The surface this binder covers has two parts: a greasy patch along the target's helices and, beside it, a loop rich in charged residues. The target is Ribonuclease P protein component 2 from a Candidatus Aenigmatarchaeota archaeon, and the binder is a nanobody. All structures and binding outcomes here are computed predictions; none has been measured. Numbering runs sequentially along each chain shown, so it does not follow an antibody numbering scheme.

Target sequence: MAEEKRPKPLPPSLRGRRRYLAFHVISEEKVLLQDLINTIWHSFLNFLGETGTSKAEIRIIKDTYDEKRQMGIIRCSHESVEGVRAALALIQRTGDTKVVFRVLGISGSIKATKIKFFGESRLTEFTR

Starting binder: QVQLQESGGGLVQPGGSLRLSCAASGFTDFPLYYGWFRQAPGKEREFVAASLTVTGRTNYADSVKGRFTISTDNAKNTVYLQMNSLNSGDTAVYYCAAVGYYTLGYSLPETYEYWGQGTQVTVSS

Structure prediction before any mutation:
């Protein structure tokens, strides 16, 4: 989009209403992040459609994926949370592996999401 | 740090072929689209091809459809542009681009977050 054609940023109270959805993948076999990403995006496109997926402003936060626990975080727009939850719930397989997506919860930041749903705490940094 | 590095440009005769490569590194998000754009002297940068990495869906500018093929090697984080049946109108600097979010504007340069330095393709008789 040309610079002069871009709309002005929304006021802070309207823009940046992002939500971070923590998910847990339950499966009999380990699911690699790359396979999971492909599956999730196919579900978003199939369920939300092209326009819905674009409006959802989805990002899969790769650095938060805990491969051992199969837990991760997806960012989306506030308005799209229920659609994103539904699309995840419809997933039944990643490749040949049966999976169940369990949404652990939703929060307004990556840090809050990790603390509430991944068991991270500033106090756990003091080991002795 | 995100970096895109093009290679494979050069001088080729009309009717010839070239294969451009673009190696991507430093992404914290997976690149969701790769795009190729080109710019001839005195002209605006124009769309050539795009690939949606997670589905393999491709789109091409009308001027290159049937002659150019975009492809990806996700294991190597590399995108390719196979250019066949080249003609003088294809002479340009070719740019690799990437973006980490889903967009309907894959043909618009302004939607892409990251750009390579460009590689020169010259088709001369």
């Amino acid at each position: 989009m040309a610079e002069e054609k871009r709309p002005k940023p929304l006021p802070p109270s309207l823009r940046g209403r992002r939500r971070y959805l923590a998910f847990h993948v339950i499966s009999e076999e380990k699911v690699l992040l790359q396979d999971l990403i492909n599956t999730i995006w196919h579900s978003f496109l199939n369920f939300l459609g092209e326009t819905g997926t674009s409006k959802a402003e989805i990002r899969i936060i790769k650095d938060t994926y805990d491969e051992k626990r199969q837990m991760g975080i997806i960012r989306c727009s506030h308005e799209s949370v229920e659609g994103v939850r539904a699309a995840l719930a419809l997933i039944q397989r990643t490749g040949d592996t049966k999976v169940v997506f369990r949404v652990l919860g939703i929060s307004g930041s990556i840090k809050a999401t990790k603390i509430k749903f991944f068991g991270e705490s500033r106090l756990t940094e003091f080991t002795r | 740090q995100v970096q895109l590095q093009e290679s494979g440009g050069g001088l080729v005769q009309p009717g010839g072929s070239l294969r451009l490569s673009c190696a991507a590194s430093g992404f914290t998000d997976f690149p969701l689209y790769y795009g190729w754009f080109r710019q001839a002297p005195g002209k605006e940068r124009e769309f050539v091809a795009a690939s949606l990495t997670v589905t393999g869906r491709t789109n091409y500018a009308d001027s290159v459809k049937g002659r150019f093929t975009i492809s990806t090697d996700n294991a190597k984080n590399t995108v390719y542009l196979q250019m066949n049946s080249l003609n003088s109108g294809d002479t340009a600097v070719y740019y690799c681009a990437a973006v980490g979010y889903y967009t309907l504007g894959y043909s618009l340069p302004e939607t892409y977050e990251y750009w390579g330095q460009g590689t020169q393709v010259t088709v001369s008789s």

The target's helices offer W41 and L45, with E50, T53 and S54 nearby; its loop offers R59 and K62. In the starting model, binder residues L32 and V54 rest against W41, and Y102 spans W41, L45, E50, T53 and S54. Three salt bridges add charge pairing: binder D29 and E113 with target R59, and binder R57 with target E50.

## Step 1: L32P/L52F

L32, in the binder's first loop (CDR1), lies against the target's W41. L52, in CDR2, only grazes L45. As long as L32P/L52F is included, the binder is predicted to outbind the running best by a wide margin, so both mutations carry forward. F52 now covers W41, while P32 has no lasting contact; its neighbor P31 reaches W41 instead. A likely reason is that the larger aromatic ring at 52 offers the tryptophan more surface, though the two mutations are not separated.

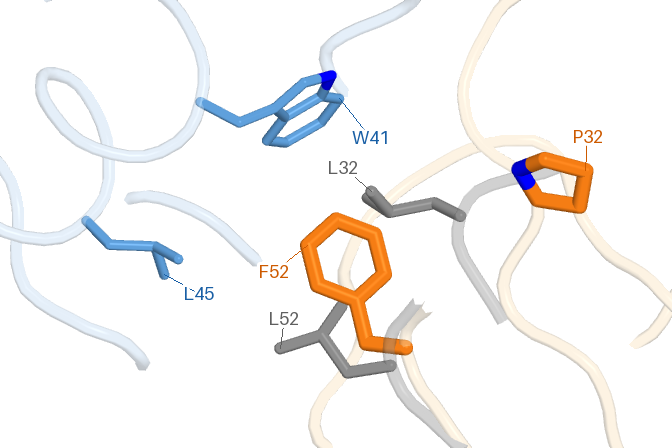
L32P and L52F near target residues W41 and L45, with the old side chains in gray, the new ones in orange and the target's residues in blue. Each close-up shows one of several predicted models, with close polar atoms joined by dashes; the discussion ignores those that don't recur across predictions.

## Step 2: D29F/P31V

Both residues are in CDR1. D29 forms a salt bridge with the target's R59, and P31 touches I37 and W41. D29F/P31V in the binder: predicted to strengthen binding to the target, and kept in the running best. F29 lies against R59 and I61, trading charge for greasy contact. V31 holds nothing steadily, but P32 now meets W41 and F52 reaches L45. The contacts don't show which mutation helps.

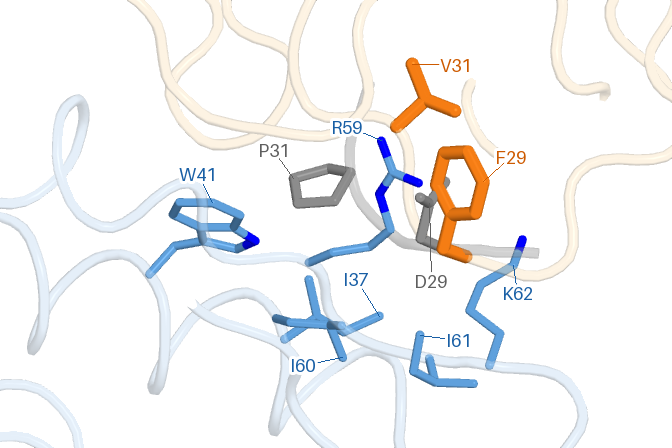
D29F and P31V beside target residues I37, W41, R59, I60, I61 and K62.

## Step 3: F27W/G100D

F27 brushes the target's K62, and G100, in CDR3, lightly touches I58 and R59. It seems that F27W/G100D, when placed in the running best, is strongly unfavorable to predicted binding, so neither mutation is kept. W27 has no lasting contact. D100 does form salt bridges with R59 and R75, but E113 loses its own with R59. Perhaps the two acids compete for one arginine, which would limit the gain without explaining so large a drop.

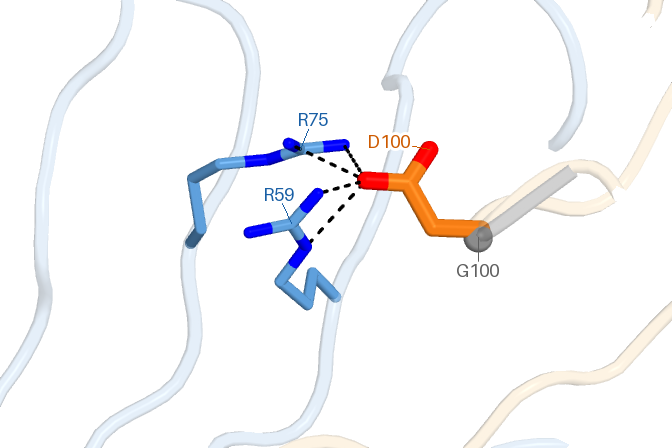
G100D beside target residues R59 and R75.

## Step 4: F29Y/Y102F

F29 rests on the target's R59 and I61. Y102 covers W41, L45, E50, T53 and S54, and hydrogen-bonds to E50. What F29Y/Y102F produces, where the target is concerned, is essentially unaltered predicted binding, and the running best stays as it was. Y29 keeps both of F29's contacts. F102 keeps all of the packing but, without a hydroxyl, loses the hydrogen bond. The aromatic ring at 102 probably matters more than that bond.

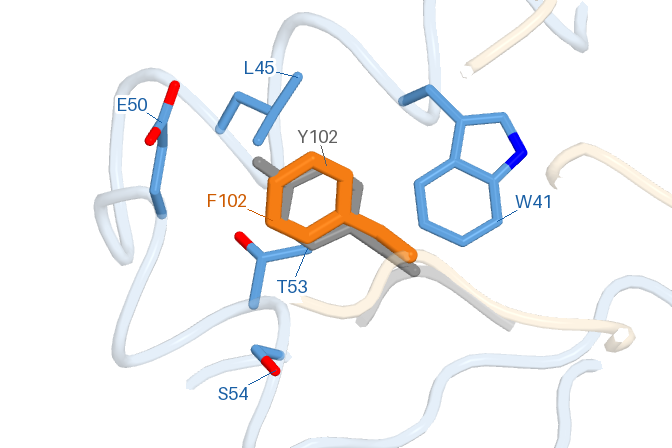
Y102F among target residues W41, L45, E50, T53 and S54.

## Step 5: F30L/L104F

F30 sits against the target's I37, W41 and K62, and its backbone hydrogen-bonds with that of I60. L104, in CDR3, touches E50 and T51. The binder with F30L/L104F is predicted to underperform the running best by a wide margin, and is set aside. The model places neither new residue reliably, so there are no contacts from which to draw a reason.

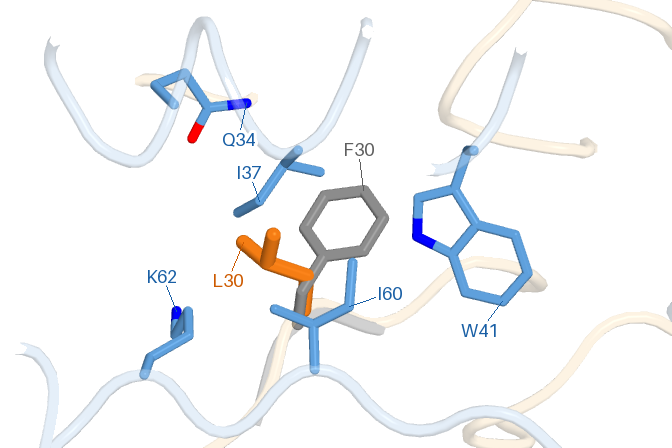
F30L near target residues Q34, I37, W41, I60 and K62.

## Step 6: F29L/F52I/R57L

F29 meets the target's R59 and I61, F52 meets L45, and R57 forms a salt bridge with E50. If F29L/F52I/R57L is made, the binder is predicted to bind the target far worse, so the running best is unchanged. L29 keeps its contacts, but I52 and L57 hold none steadily. Leucine has no charge to pair with E50, which may account for part of the loss; the shrunken side chain at 52 may account for some too.

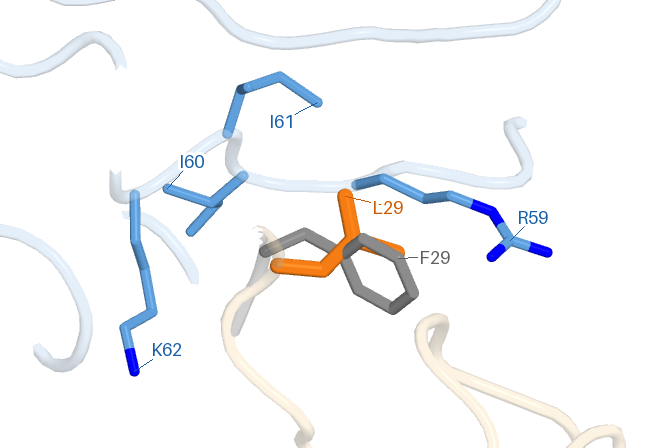
F29L beside target residues R59, I60, I61 and K62.

## Step 7: F29V/L104Y

F29 again starts against the target's R59 and I61, and L104 against E50 and T51. As long as F29V/L104Y is included, the binder is predicted to underperform the running best badly, and the mutations are dropped. Y104 keeps its neighbors and adds hydrogen bonds to both the side chain and the backbone of T51. V29 makes only light contacts, as might be expected of a smaller side chain. That alone does not explain the size of the fall.

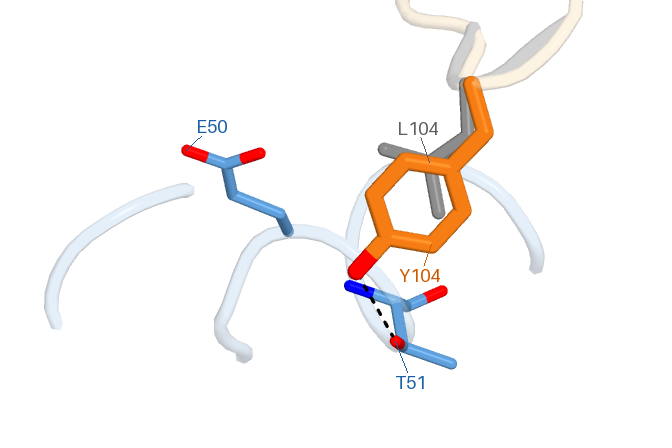
L104Y beside target residues E50 and T51.

## Step 8: F27S/G100L/E113T

F27 and G100 make only light contacts, with K62 and with I58 and R59 of the target. E113 forms a salt bridge with R59. F27S/G100L/E113T in the binder: predicted to weaken binding to the target greatly, so the running best stands. L100 now lies on R59, but T113 touches nothing steadily. Threonine has no charge to offer the arginine, a plausible part of the loss. F52 also lets go of L45.

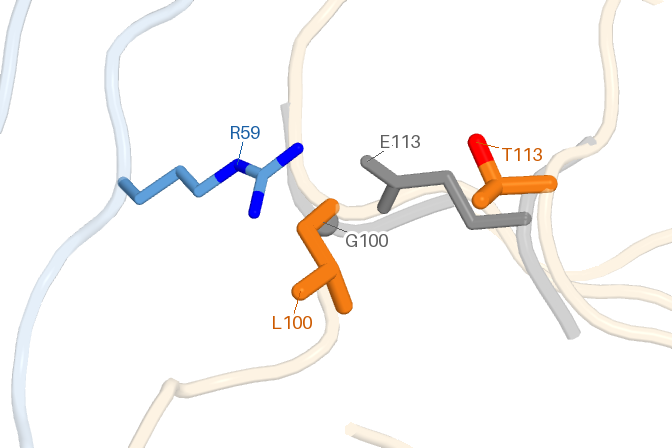
G100L and E113T beside target residue R59.

## Step 9: F29Y/P32L

F29 contacts the target's R59 and I61, and P32 contacts W41. It seems that F29Y/P32L, when placed in the running best, is highly unfavorable to predicted binding, and it is not adopted. Y29 keeps R59 but not I61. L32 still covers W41, while Y102 loses its hydrogen bond to E50. F29Y was harmless beside Y102F, so suspicion falls on P32L, but the contacts give no clear cause.

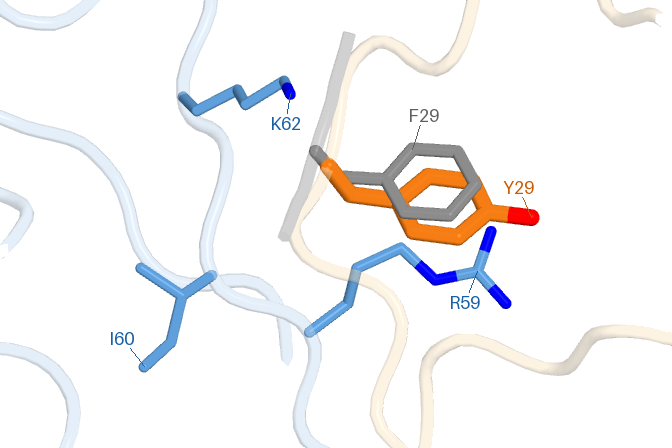
F29Y beside target residues R59, I60 and K62.

## Step 10: F29Y/F52L

F29 holds the target's R59 and I61; F52 packs against L45. What F29Y/F52L produces, where the target is concerned, is weaker predicted binding, so the running best remains. Y29 keeps both contacts, but L52 merely grazes L45. A smaller side chain without an aromatic ring probably fills this greasy patch less well.

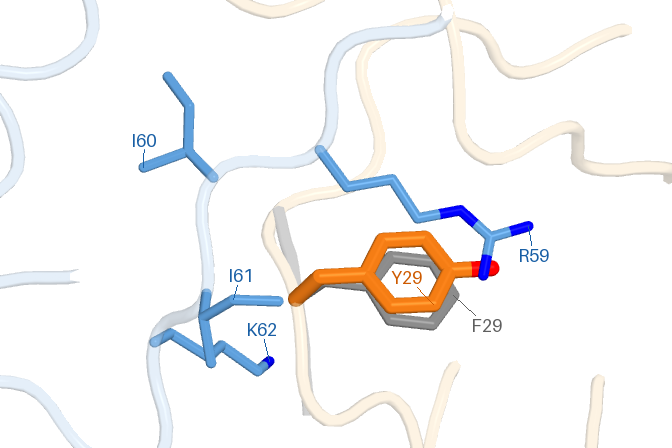
F29Y beside target residues R59, I60, I61 and K62.

## Step 11: T55Q/G100A

T55, in CDR2, rests against the target's H42, and G100 lightly touches I58 and R59. The binder with T55Q/G100A is predicted to underperform the running best, which is retained. Q55 has only loose contact with H42 and L45. A100 gains a firmer hold on R59, while F30 loses K62. These shifts don't reveal which mutation is responsible.

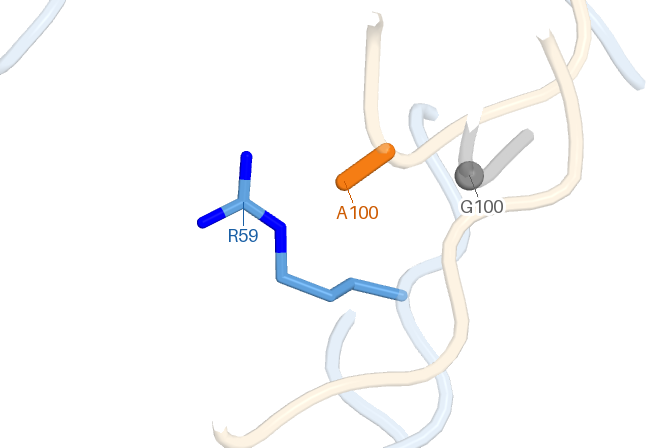
G100A beside target residue R59.

## Step 12: T28Y/T53I/G105S

T28, in CDR1, makes backbone hydrogen bonds with the target's K62 and D63 and also touches D63. T53 and G105 have no steady target contact. If T28Y/T53I/G105S is made, the binder is predicted to bind the target better, so all three mutations join the running best. Y28 keeps the backbone bonds, adds a hydrogen bond to R59, and reaches I61 and I110. Its larger, aromatic side chain is the likeliest source of the gain, since I53 and S105 still touch nothing, but the three are not tested apart.

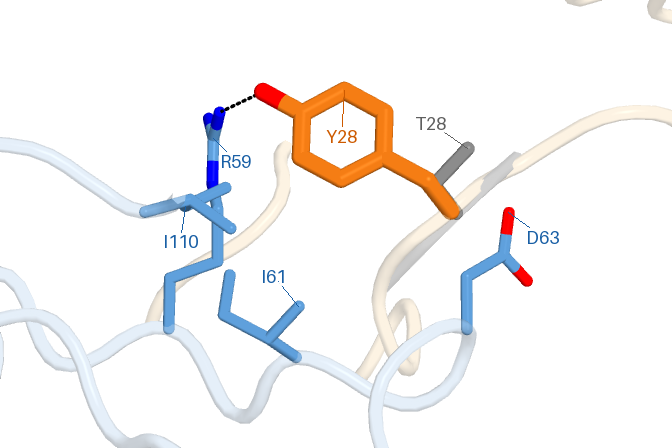
T28Y among target residues R59, I61, D63 and I110.

## Step 13: V99L/G100A

V99 has no steady contact with the target; G100 lightly touches I58 and R59. As long as V99L/G100A is included, the binder is predicted to underperform the running best, and neither mutation is kept. L99 still makes no contact, and A100 sits more firmly on R59. Nothing in these contacts explains the loss.

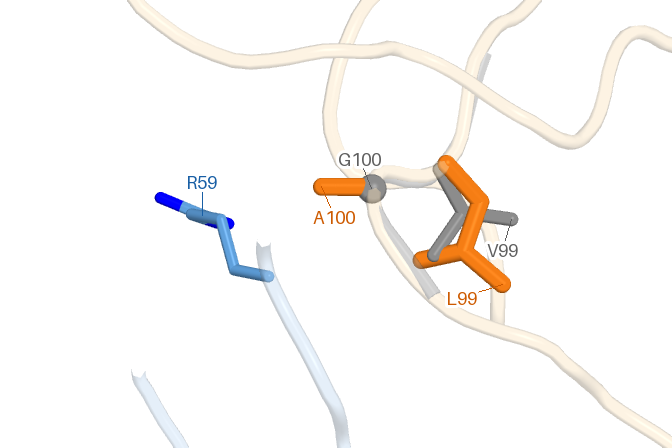
V99L and G100A, with target residue R59.

## Step 14: F29Y/T55S

F29 lies on the target's R59 and I61, and T55 on H42. F29Y/T55S in the binder: predicted to leave binding to the target about as it is, so the running best does not change. Y29 keeps both contacts, and S55 only skims H42. Firm contact with H42 therefore seems to contribute little.

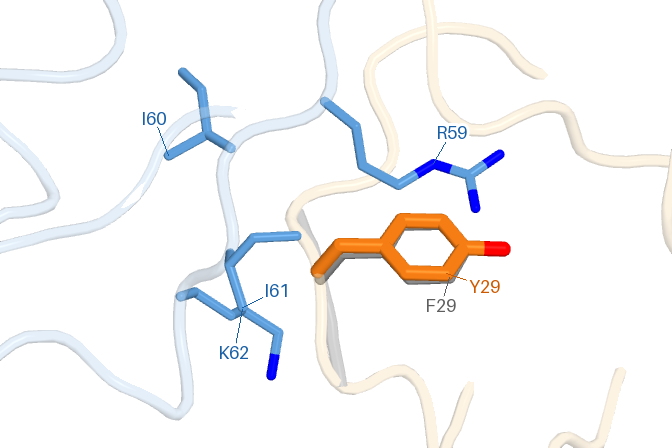
F29Y beside target residues R59, I60, I61 and K62.

## Step 15: F29D/G100A

F29 touches the target's R59 and I61, and G100 makes its usual light contacts. It seems that F29D/G100A, when placed in the running best, is nearly inconsequential for predicted binding, and the running best holds. D29 gives up I61 but forms a salt bridge with R59, and A100 also rests on R59. The new charge pairing may offset the lost greasy contact.

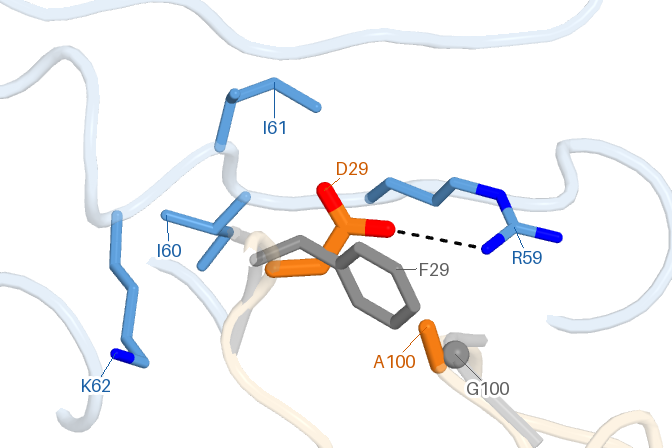
F29D and G100A near target residues R59, I60, I61 and K62.

## Step 16: F29L/R57K

F29 contacts the target's R59 and I61, and R57 pairs with E50. What F29L/R57K produces, where the target is concerned, is about the same predicted binding, and the running best is kept. L29 makes only light contacts, but K57 preserves the salt bridge. Lysine carries the same positive charge as arginine, which probably explains why it is tolerated.

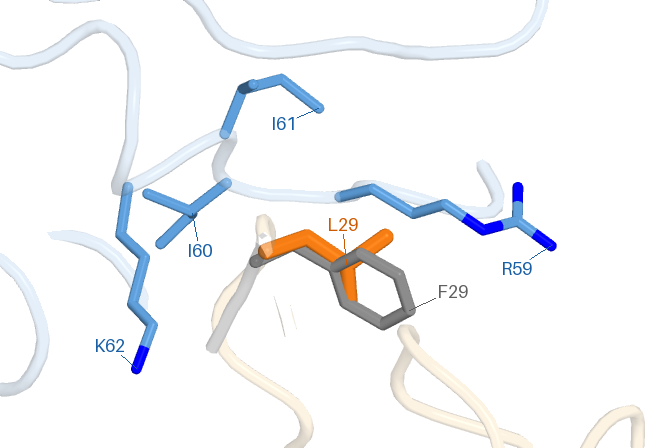
F29L beside target residues R59, I60, I61 and K62.

## Step 17: Y28T/T55S/G100A

Y28 hydrogen-bonds to the target's R59 and touches I61, D63 and I110; T55 rests on H42, and G100 lightly touches I58 and R59. The binder with Y28T/T55S/G100A is predicted to underperform the running best, which stays in place. T28 keeps the backbone bonds and D63 but loses R59, I61 and I110. The smaller side chain probably costs contact here, though three mutations share the result.

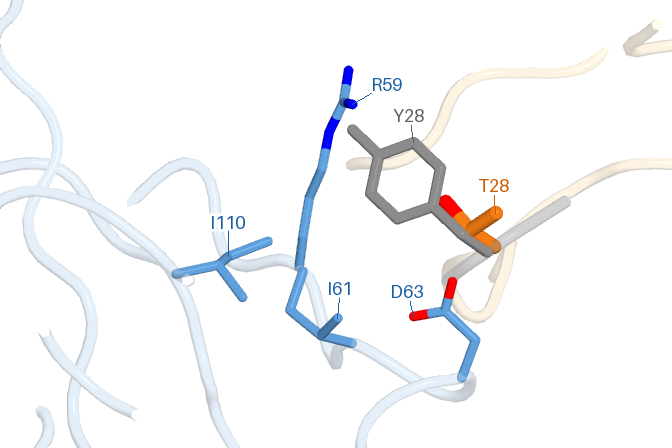
Y28T among target residues R59, I61, D63 and I110.

## The overall best

The best design is the binder from step 12, predicted to bind far better than the start. It carries T28Y/D29F/P31V/L32P/L52F/T53I/G105S.

Final binder: QVQLQESGGGLVQPGGSLRLSCAASGFYFFVPYYGWFRQAPGKEREFVAASFIVTGRTNYADSVKGRFTISTDNAKNTVYLQMNSLNSGDTAVYYCAAVGYYTLSYSLPETYEYWGQGTQVTVSS

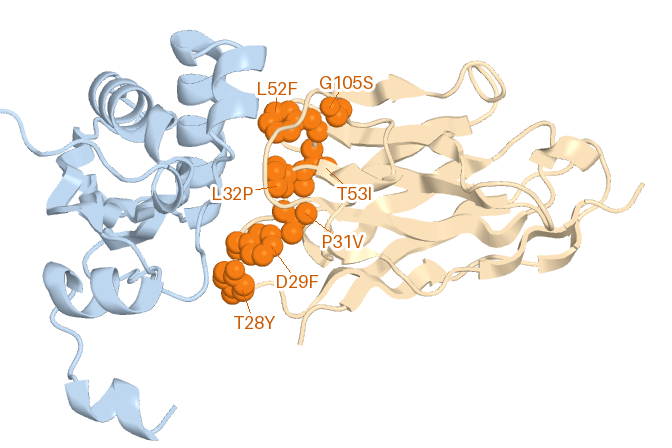
The whole final complex, with the target in pale blue, the binder in pale orange and the side chains that differ from the start as orange spheres.

## What this target wants from a binder

The predictions favor aromatic side chains over the target's W41 and L45. At binder position 52, phenylalanine arrives with a large gain, and both smaller replacements appear in losing combinations. At 102 the ring seems to matter more than the hydroxyl. F30 and P32 are best left alone, though each was changed only alongside another residue.

Charge should match at the edges. Position 57 wants a positive side chain facing E50: lysine is tolerated, while leucine appears in a losing trio. E113 suits R59, and adding a second acid at 100 is not favored. Tyrosine at 28 reaches both R59 and the greasy I61 and I110.

Position 29 is forgiving: tyrosine, aspartate and leucine all appear in near-neutral pairs, though valine appears only in a poor one. Leucine at 104 is the safer choice, since both aromatic replacements coincide with large losses. At 100, glycine looks safest: aspartate and leucine accompany large losses, and alanine's results are mixed. Because most mutations were made together, these remain leanings rather than rules.